# Editing a nanobody against a bacterial pyrrolidone-carboxylate peptidase

The starting design was a 124-residue nanobody that sat against a loop-rich surface of bacterial pyrrolidone-carboxylate peptidase. All structures and binding outcomes here were computed, and none was measured.

Target sequence: MKILVSGFDPFGGEKINPAIESVKLLPDSIKGNEIIKIEIPTVIGKSVDKLKEKIKEVKPDVVISVGQAGGREDITVERVAINVDDCRIKDNEGNQPIDEKIAEDGPDAYLLTLPIKAMVENIKSANIPASVSNTAGTFICNHVAYGMAHVRATEYPNMRTGFIHIPFLPEQVLNKPHTASMNLDTIAKALEKAIEAVIDNDEDIKVTGGKTH

Starting design: EVQLVESGGGLVRAGGSLRLSCAASLRGYEDNVIDVGWFRQDPGKEREFVAAISLIYGSTSYPDSVKGRFTISKDNARNAVYLQMNNLKPEDTAVYYCAVTIFFDQIPDPDEYWGQGTQVTVSS

In silico complex, binder last:
């Protein structure tokens, strides 16, 4: 398989983005499957456009996008993306859509097509906390997750897509009391375990992964 | 809009107990990671961290100065966070502030909101 893994560029004048930094630590091959890495802009529209160009060039079997969700205590694998941009802030090029559809021709939501429960269980098997998340938000992370699911549904029906959120790095929370973090090496190992589960599972496993809140 | 209302302060004798309450209106943030904390401040000094709880994870933290005496908890039915303060000492006298921190994806700086504070006075 060819597995395309994306991470966002630095946001708002920051020097790094842990999403792309963790992706850079992945090996070039996992279980004999090629890992292709791409940095995407933190820009509504252009993020998806850059991935579409890379998908056309590479023809990957799997697309996994990585973003940071600060304050989360575990690795979270997203179940769903919704067809709305509702941006609390401006992206890196000043875009701030509010209650706008991501795809005018798309459904209100997509269930993402990765084996999300198998991914979570494999991450946990490495003693790394992980869970299924039912919201990727309504900013750039959801925008990319929905955009890739729509590209799959309309252009590449055999391609699988999904999204993984990672916590803060320790250096991001030095002055934030009671704020969870995870070391970059641990995050990279979690991504590797998630990818192994994608490789090993065409269909997801049946285990508890729901939330009441 | 985030609205915070602290209550439960007052005068208590050393060795006594108080329960502070922070009622928070967090409409529109149901899907965000939110931490609620208590801080205290003497006049002219910096605020001191007292306790925090994650609304999603339920995890808590305390500095050594209050560990074992203070307990932070949440009540989802009442949309409230409580600080149970036991075995109070005169040095616990301060204005106590509730603070809410709201985290967003891809944004390294969270939003912070503060209440107006409630006075706790511990007499000998």
């Amino acid at each position: 398989m060819k597995i395309l893994v994306s991470g966002f560029d630095p946001f708002g004048g920051e020097k790094i983005n842990p999403a792309i930094e963790s992706v850079k630590l992945l090996p070039d091959s996992i279980k004999g499957n090629e890992i292709i890495k791409i940095e995407i802009p933190t820009v509504i529209g252009k993020s998806v456009d850059k991935l579409k160009e890379k998908i056309k060039e590479v023809k990957p079997d799997v697309v996994i996008s990585v973003g940071q969700a600060g304050g989360r205590e575990d690795i979270t694998v997203e179940r769903v993306a919704i067809n709305v941009d509702d941006c609390r802030i401006k992206d890196n090029e000043g875009n701030q859509p509010i209650d706008e559809k991501i795809a005018e021709d798309g459904p209100d939501a997509y269930l993402l097509t990765l084996p999300i429960k198998a991914m979570v269980e494999n991450i946990k098997s490495a003693n790394i906390p992980a869970s299924v998340s039912n919201t990727a938000g309504t900013f750039i992370c959801n925008h990319v997750a929905y955009g890739m699911a729509h590209v799959r549904a309309t252009e590449y029906p055999n391609m699988r897509t999904g999204f993984i959120h990672i916590p803060f790095l320790p250096e991001q929370v030095l002055n934030k009391p009671h704020t969870a973090s995870m070391n970059l090496d641990t995050i990279a190992k979690a991504l590797e375990k998630a990818i192994e589960a994608v490789i090993d599972n065409d269909e997801d496993i049946k285990v508890t992964g729901g939330k009441t809140h | 809009e985030v609205q915070l209302v602290e209550s439960g302060g007052g005068l208590v004798r050393a060795g006594g107990s108080l329960r502070l309450s922070c009622a928070a209106s967090l409409r529109g943030y149901e899907d965000n990671v939110i931490d609620v904390g208590w801080f205290r401040q003497d006049p002219g000094k910096e605020r001191e961290f007292v306790a925090a709880i994650s609304l999603i994870y339920g995890s808590t933290s305390y500095p050594d100065s209050v560990k074992g005496r203070f307990t932070i908890s949440k009540d989802n039915a009442r949309n409230a966070v409580y600080l149970q303060m036991n075995n109070l000492k005169p040095e616990d006298t301060a204005v106590y502030y509730c603070a809410v921190t709201i985290f967003f994806d891809q944004i390294p700086d969270p939003d912070e909101y503060w209440g107006q504070g409630t006075q706790v006075t511990v007499s000998s």

The nanobody's CDR3 loop lay across target Q68, R88, F139 and C141, while CDR1 and CDR2 met target G71 to E73. CDR2 also contacted target H178, and framework F39 and F49 rested on target P177. Numbering is sequential along each chain, and residues belong to the binder unless marked as the target's.

## V to P at position 33, I to V at 34, D to P at 105

In CDR1, V33 lay against target G71 and R72, and I34 made no lasting contact. D105, in CDR3, touched target C141. Versus the running best, still the starting design, this variant was predicted to be a far weaker binder. It had no reliable pose, so contacts could not explain the loss.

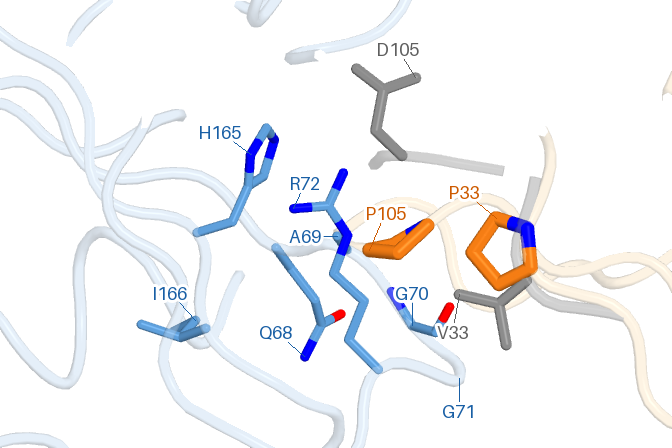
D to P at position 105 and V to P at 33, overlaid on the earlier pose near target A69, G71 and R72, with old side chains gray, new ones orange and the target blue. The close-ups each come from a single predicted structure, whose polar contacts are dashed; some don't hold up in repeat predictions, and the text doesn't count them.

## F to W at position 104, Q to R at 106

In CDR3, F104 rested on target R88. Q106 reached target F8 and F139 to C141, and hydrogen-bonded to the backbone of target Q68. With these edits, the modelled binder held the target much less firmly, and its placement was uncertain. Both side chains grew, and arginine may have brought an unwelcome charge into largely nonpolar surroundings.

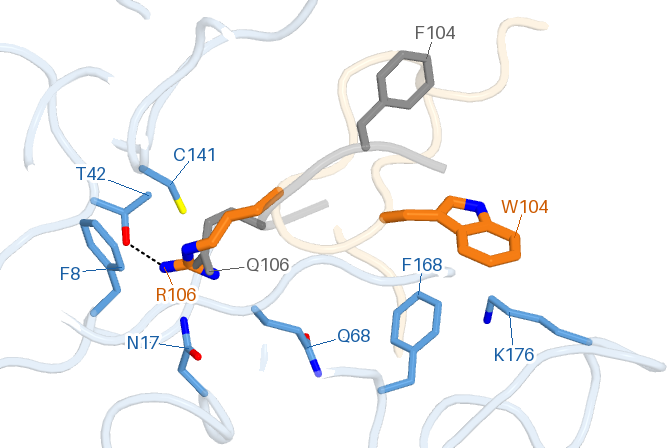
Q to R at position 106 and F to W at 104, with target F8, Q68 and C141.

## I to V at position 34, D to P at 105, Q to G at 106

I34 had no stable target partner, whereas D105 and Q106 both touched target C141. The prediction came out far worse than for the running best, without a dependable pose. The variant shared two edits with the first, but neither had been tested alone.

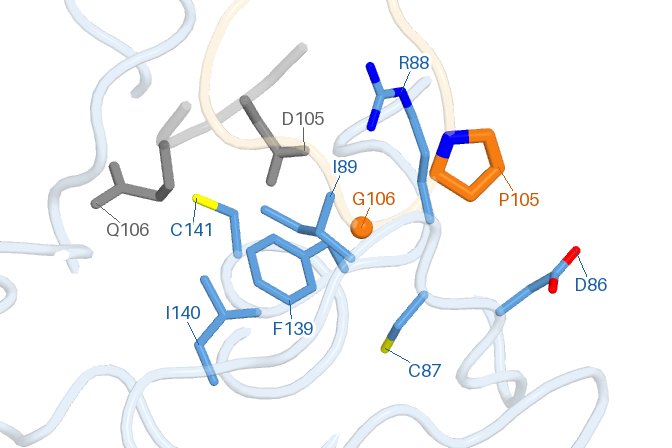
Q to G at position 106 and D to P at 105, overlaid on the earlier pose near target F139 to C141.

## F to L at position 103, Q to F at 106, I to F at 107

F103 covered target G70, G71, F168 and T179, Q106 lay beside target F139, and I107 met target I89. As long as these CDR3 edits were included, the binder was expected to fall far short of the running best. No clear pose emerged. Two adjacent new rings may have crowded the site, or leucine may have covered the glycines less well than a flat ring.

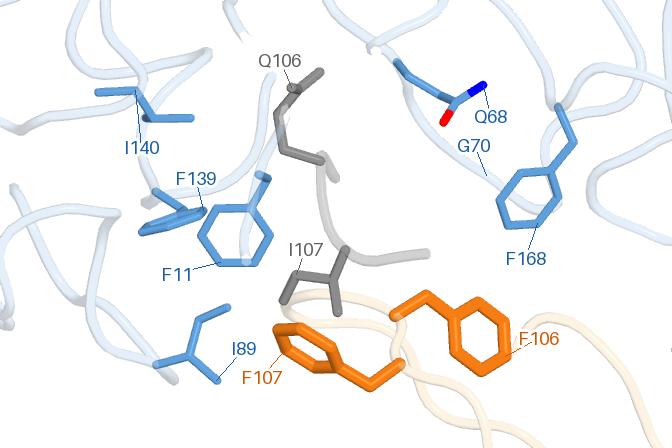
Q to F at position 106 and I to F at 107, overlaid on the earlier pose near target Q68, I89 and F139.

## D to Y at position 31, Y to D at 57, D to N at 105

D31 touched target T135, and D105 touched target C141. In CDR2, Y57 lay on target R72 and E73 and hydrogen-bonded to the latter's backbone. Predicted binding went down sharply, and no pose could be trusted. Replacing a ring with an acid beside target E73 was one plausible cause.

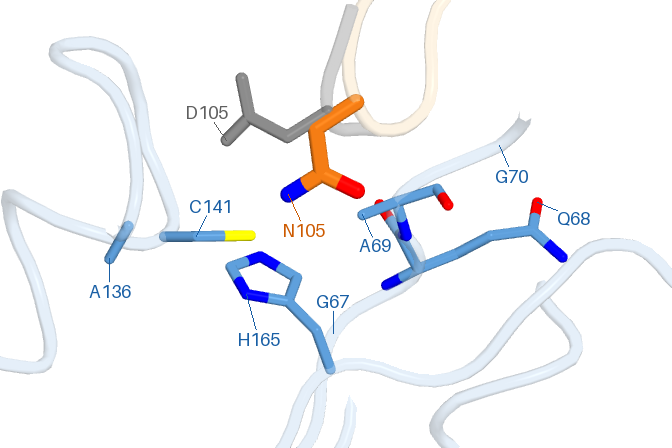
D to N at position 105, overlaid on the earlier pose near target A69, C141 and H165.

## T to D at position 60, P to V at 108, D to T at 109

T60 grazed target H178, P108 contacted target E14, and D109 brushed target K176. Versus the running best, the variant was probably a much weaker binder in the model, which could not place it confidently. Losing proline may have loosened CDR3.

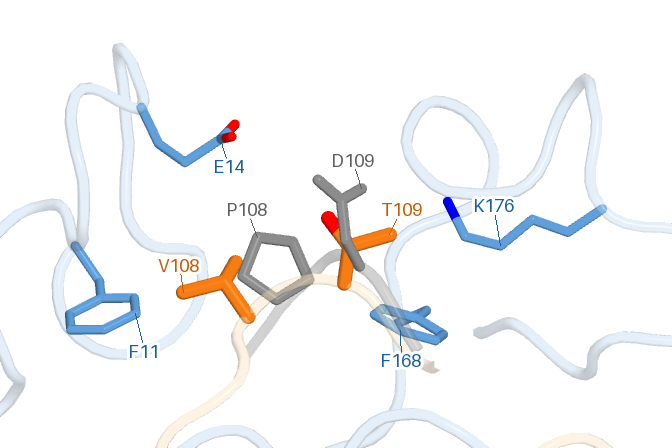
P to V at position 108 and D to T at 109, overlaid on the earlier pose near target F11, E14 and K176.

## S to D at position 54, S to M at 59, D to N at 109

S54 lightly touched target E73 and H178, S59 hydrogen-bonded to both, and D109 skimmed target K176. With these edits, the binder was predicted to hold far less firmly, in no settled position. Methionine lacks serine's hydrogen-bonding hydroxyl, and the new acid may have repelled target E73.

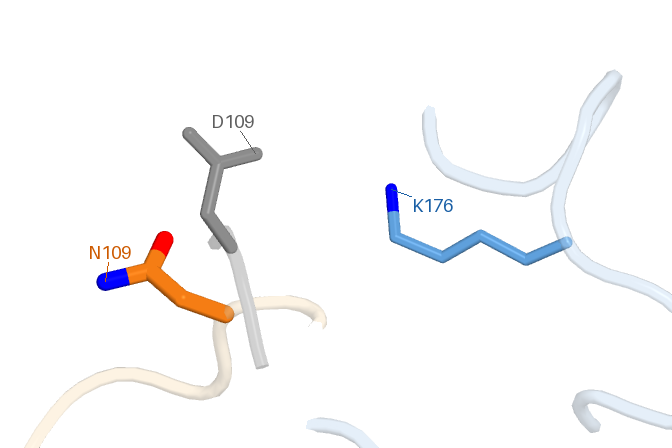
D to N at position 109, overlaid on the earlier pose near target K176.

## D to T at position 35, D to P at 105

D35, in CDR1, only brushed target H178 and T179, while D105 touched target C141. The prediction was far better, and this variant became the running best.

T35 now rested on target H178, and P105 fitted against target A69, A136 and H165. S59 gained another hydrogen bond to target H178, I107 reached target F139, and P108 shifted from target E14 to F11. Removing two charges probably made these surfaces easier to bury, and proline may have stiffened CDR3. The two contributions could not be separated.

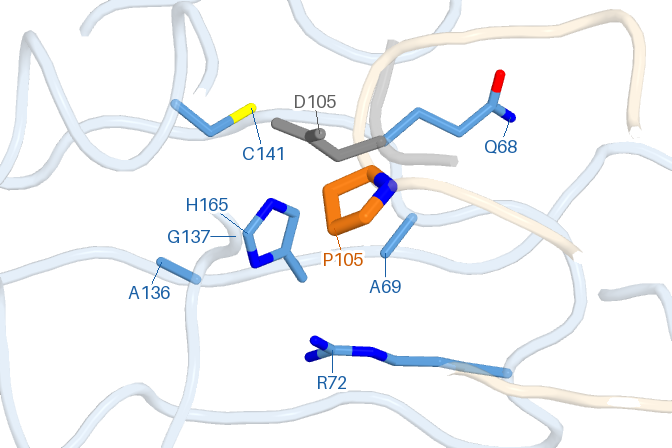
D to P at position 105, with target A69, A136, C141 and H165.

## Y to E at position 57, S to L at 59, F to W at 104

Y57 and S59 both hydrogen-bonded to target E73, S59 also bonded to target H178, and F104 lay on target R88. With this set included, the binder was expected to underperform the new running best badly. It lacked a credible pose, perhaps because an acid and a greasy side chain now faced the acidic target E73.

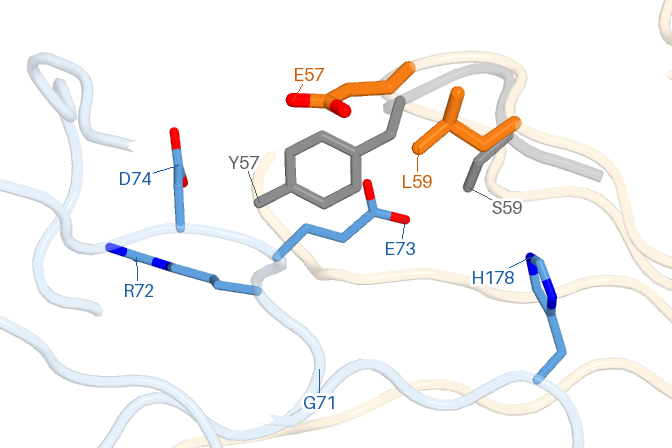
Y to E at position 57 and S to L at 59, overlaid on the earlier pose near target R72, E73 and H178.

## S to R at position 54, Y to D at 57, S to D at 61

In CDR2, S54 grazed target E73 and H178, Y57 covered target R72 and E73, and S61 hydrogen-bonded to target H178. Computed binding dropped steeply, leaving the pose unresolved. Three new charges may have been too costly to bury, and the ring at 57 was again missing.

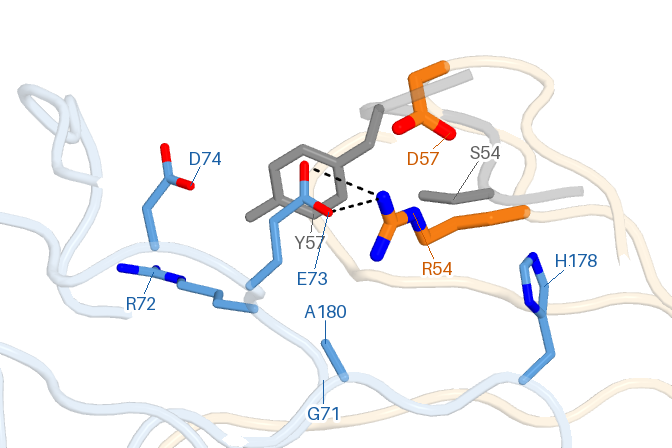
Y to D at position 57 and S to R at 54, with target R72, E73, D74 and H178.

## Y to R at position 29, D to E at 31, T to D at 35

In CDR1, Y29 brushed target R88, D31 touched target T135, and T35 sat on target H178. Versus the running best, this was predicted to be a far weaker binder, with no dependable placement. Restoring the acid at 35 may have undone part of the earlier gain, although arginine near target R88 was also suspect.

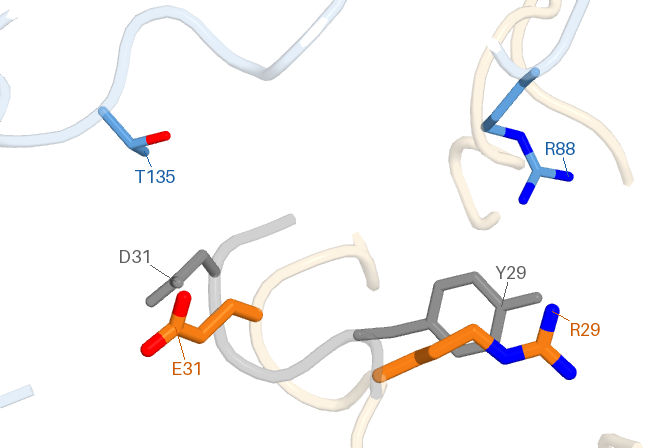
Y to R at position 29 and D to E at 31, overlaid on the earlier pose near target R88 and T135.

## V to H at position 33, Y to H at 57, P to Q at 110

V33 and Y57 both contacted target R72, and P110, in CDR3, leaned on target K176. With these edits, the modelled binder held much less firmly and found no convincing pose. Histidine may have been too polar at 33, or too short to reproduce tyrosine's hydrogen bond at 57.

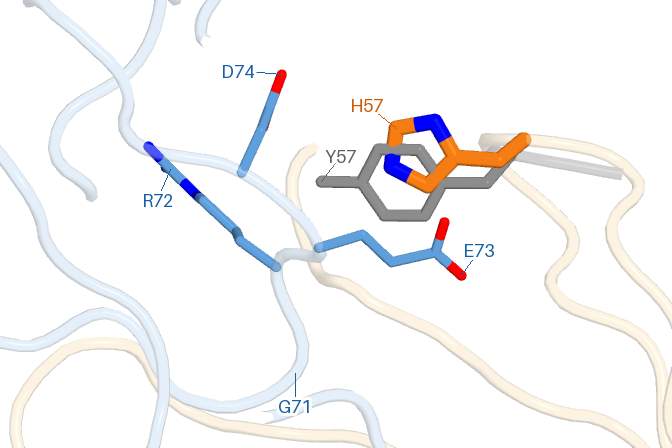
Y to H at position 57, overlaid on the earlier pose near target R72 and E73.

## S to Q at position 54, D to W at 111

S54 sat just within reach of target E73 and H178, and D111, in CDR3, formed a salt bridge with target R88. The computed outcome was far worse, and the pose was uncertain. Tryptophan could not keep the charge pair, a likely cost, although the longer side chain at 54 may also have interfered.

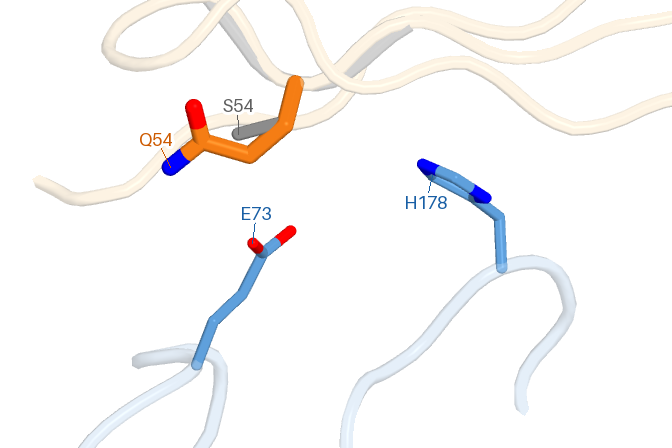
S to Q at position 54, overlaid on the earlier pose near target E73 and H178.

## A to F at position 52, I to M at 107, D to E at 109

A52, in CDR2, lay against target H178, and I107 against target I89 and F139. D109 had no regular contact. As long as these edits were present, the binder was expected to trail the running best by a wide margin. No pose was well supported, possibly because phenylalanine did not fit in alanine's space.

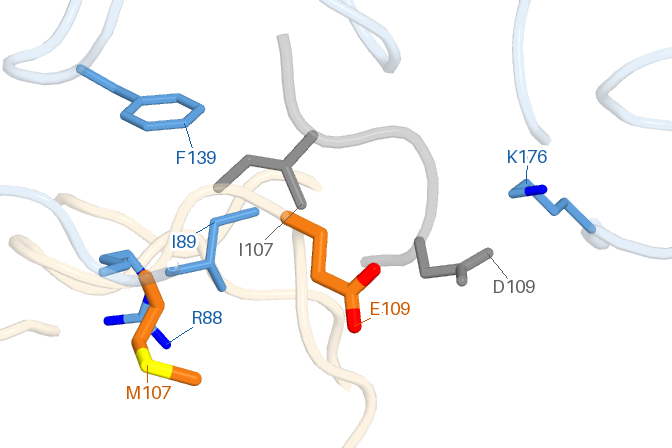
I to M at position 107 and D to E at 109, overlaid on the earlier pose near target I89, F139 and K176.

## V to P at position 33, T to Y at 60, Q to G at 106

V33 touched target G71 and R72, and T60 grazed target H178. Q106 contacted target F8 and F139 to C141 and bonded to target Q68. Predicted binding went up, and this variant became the running best.

P33 kept valine's partners, and Y60 remained peripheral. G106 lost the side-chain contacts but kept the backbone-to-backbone hydrogen bond with target Q68, so the glutamine side chain was dispensable here. The contacts did not explain the gain, though glycine may have eased the turn after P105.

Of the edits in the first and third variants, only I to V at position 34 had not reappeared in an improved design. It may have disturbed the nanobody's own packing, but those variants also still carried D35.

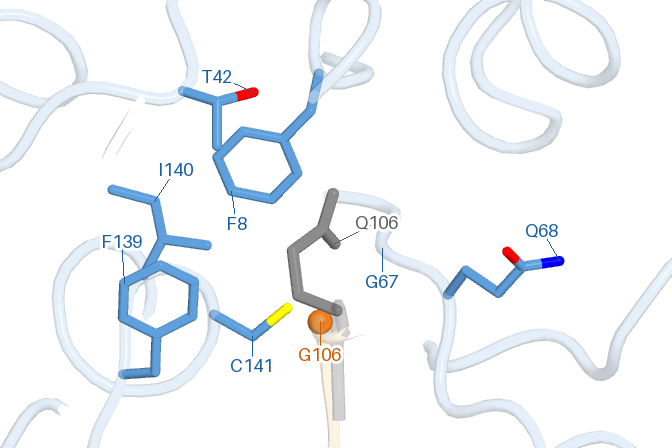
Q to G at position 106, with target F8, Q68, F139 and C141.

## Y to F at position 60, F to I at 104

Y60 made only glancing contact with target H178, while F104 rested on target R88. Versus the running best, the variant was predicted to bind far more weakly. F60 stayed peripheral, but I104 hardly reached target R88, and F39 lost target P177. An aromatic face probably suited arginine's flat, charged group better than a branched side chain did.

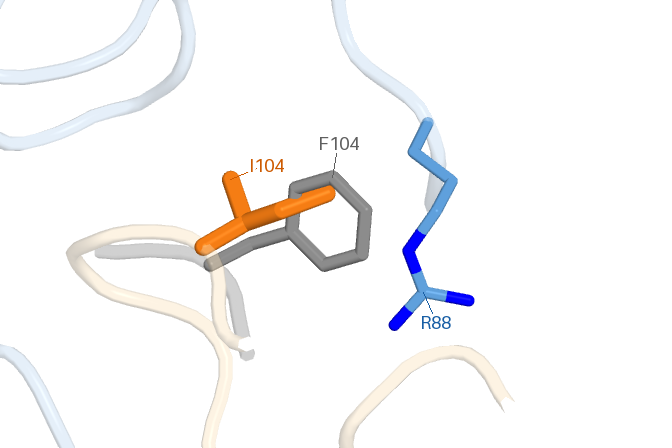
F to I at position 104, with target R88.

## Y to F at position 29, I to W at 53, S to A at 61

Y29 brushed target R88, I53 in CDR2 brushed target H178, and S61 hydrogen-bonded to that histidine. With these edits, the binder was predicted to hold less firmly. F29 and W53 remained marginal, and A61 touched the histidine without bonding. T35 lost the histidine, and S59 lost its bond to target E73. The thinner polar network probably accounted for the decline.

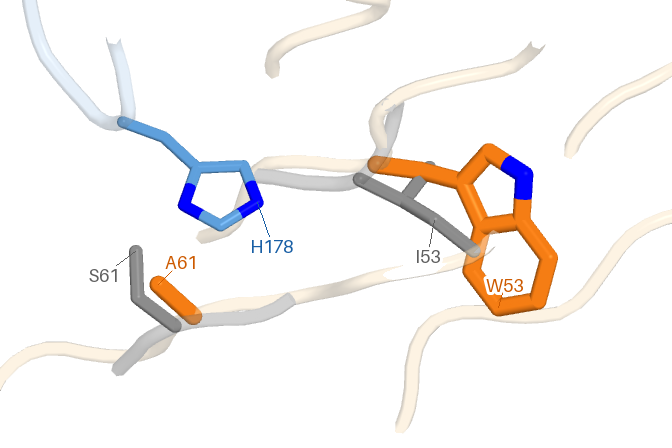
S to A at position 61 and I to W at 53, with target H178.

## S to K at position 54, F to Y at 104

S54 lightly touched target E73 and H178, and F104 lay on target R88. The prediction was far worse than for the running best. K54 gained a salt bridge with target E73 and a hydrogen bond to the backbone of target H178, while Y104 kept target R88 and added a hydrogen bond to it. However, T35 lost target H178, F39 and F49 both lost target P177, and F49 moved onto the histidine. The new bonds seemed to come at the expense of the wider fit.

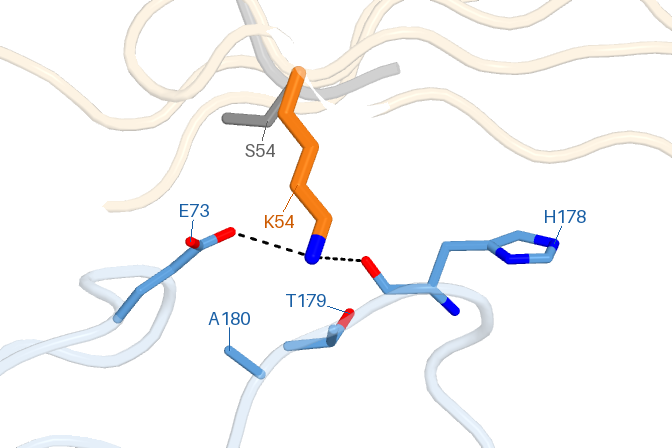
S to K at position 54, with target E73, H178 and T179.

## What the predictions favor

The best design carried V to P at position 33, D to T at 35, T to Y at 60, D to P at 105 and Q to G at 106. It was predicted to bind far better than the start, with moderate confidence in its interface.

Final design: EVQLVESGGGLVRAGGSLRLSCAASLRGYEDNPITVGWFRQDPGKEREFVAAISLIYGSYSYPDSVKGRFTISKDNARNAVYLQMNNLKPEDTAVYYCAVTIFFPGIPDPDEYWGQGTQVTVSS

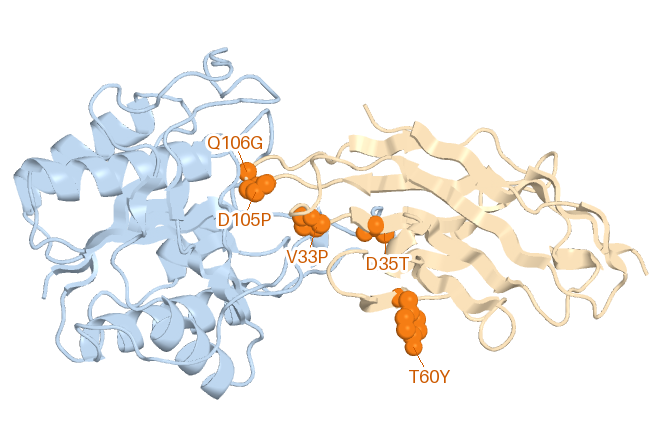
The final complex, with the target pale blue, the binder pale orange and side chains differing from the start as orange spheres.

Because edits always came in groups, preferences at single positions remained inferences. In CDR3, the predictions favored F103 over target G70 and G71, with phenylalanine at 104 and an acid at 111 meeting target R88. They favored compact, nonpolar proline at 105 against target A69, A136 and H165, then glycine bonding through its backbone to target Q68. Nonpolar I107 and P108 covered target F139 and F11.

Around target H178, the predictions favored small, uncharged residues: T35, A52, S54 and the hydrogen-bonding S59 and S61. P33 and Y57 covered target G71 to E73, while aromatic F39 and F49 held target P177. Designs fared poorly with valine at 34, larger side chains at 54, arginine or phenylalanine at 106, or replacements for Y57 or F104. Added polar bonds were not enough when packing on target P177 and H178 was lost.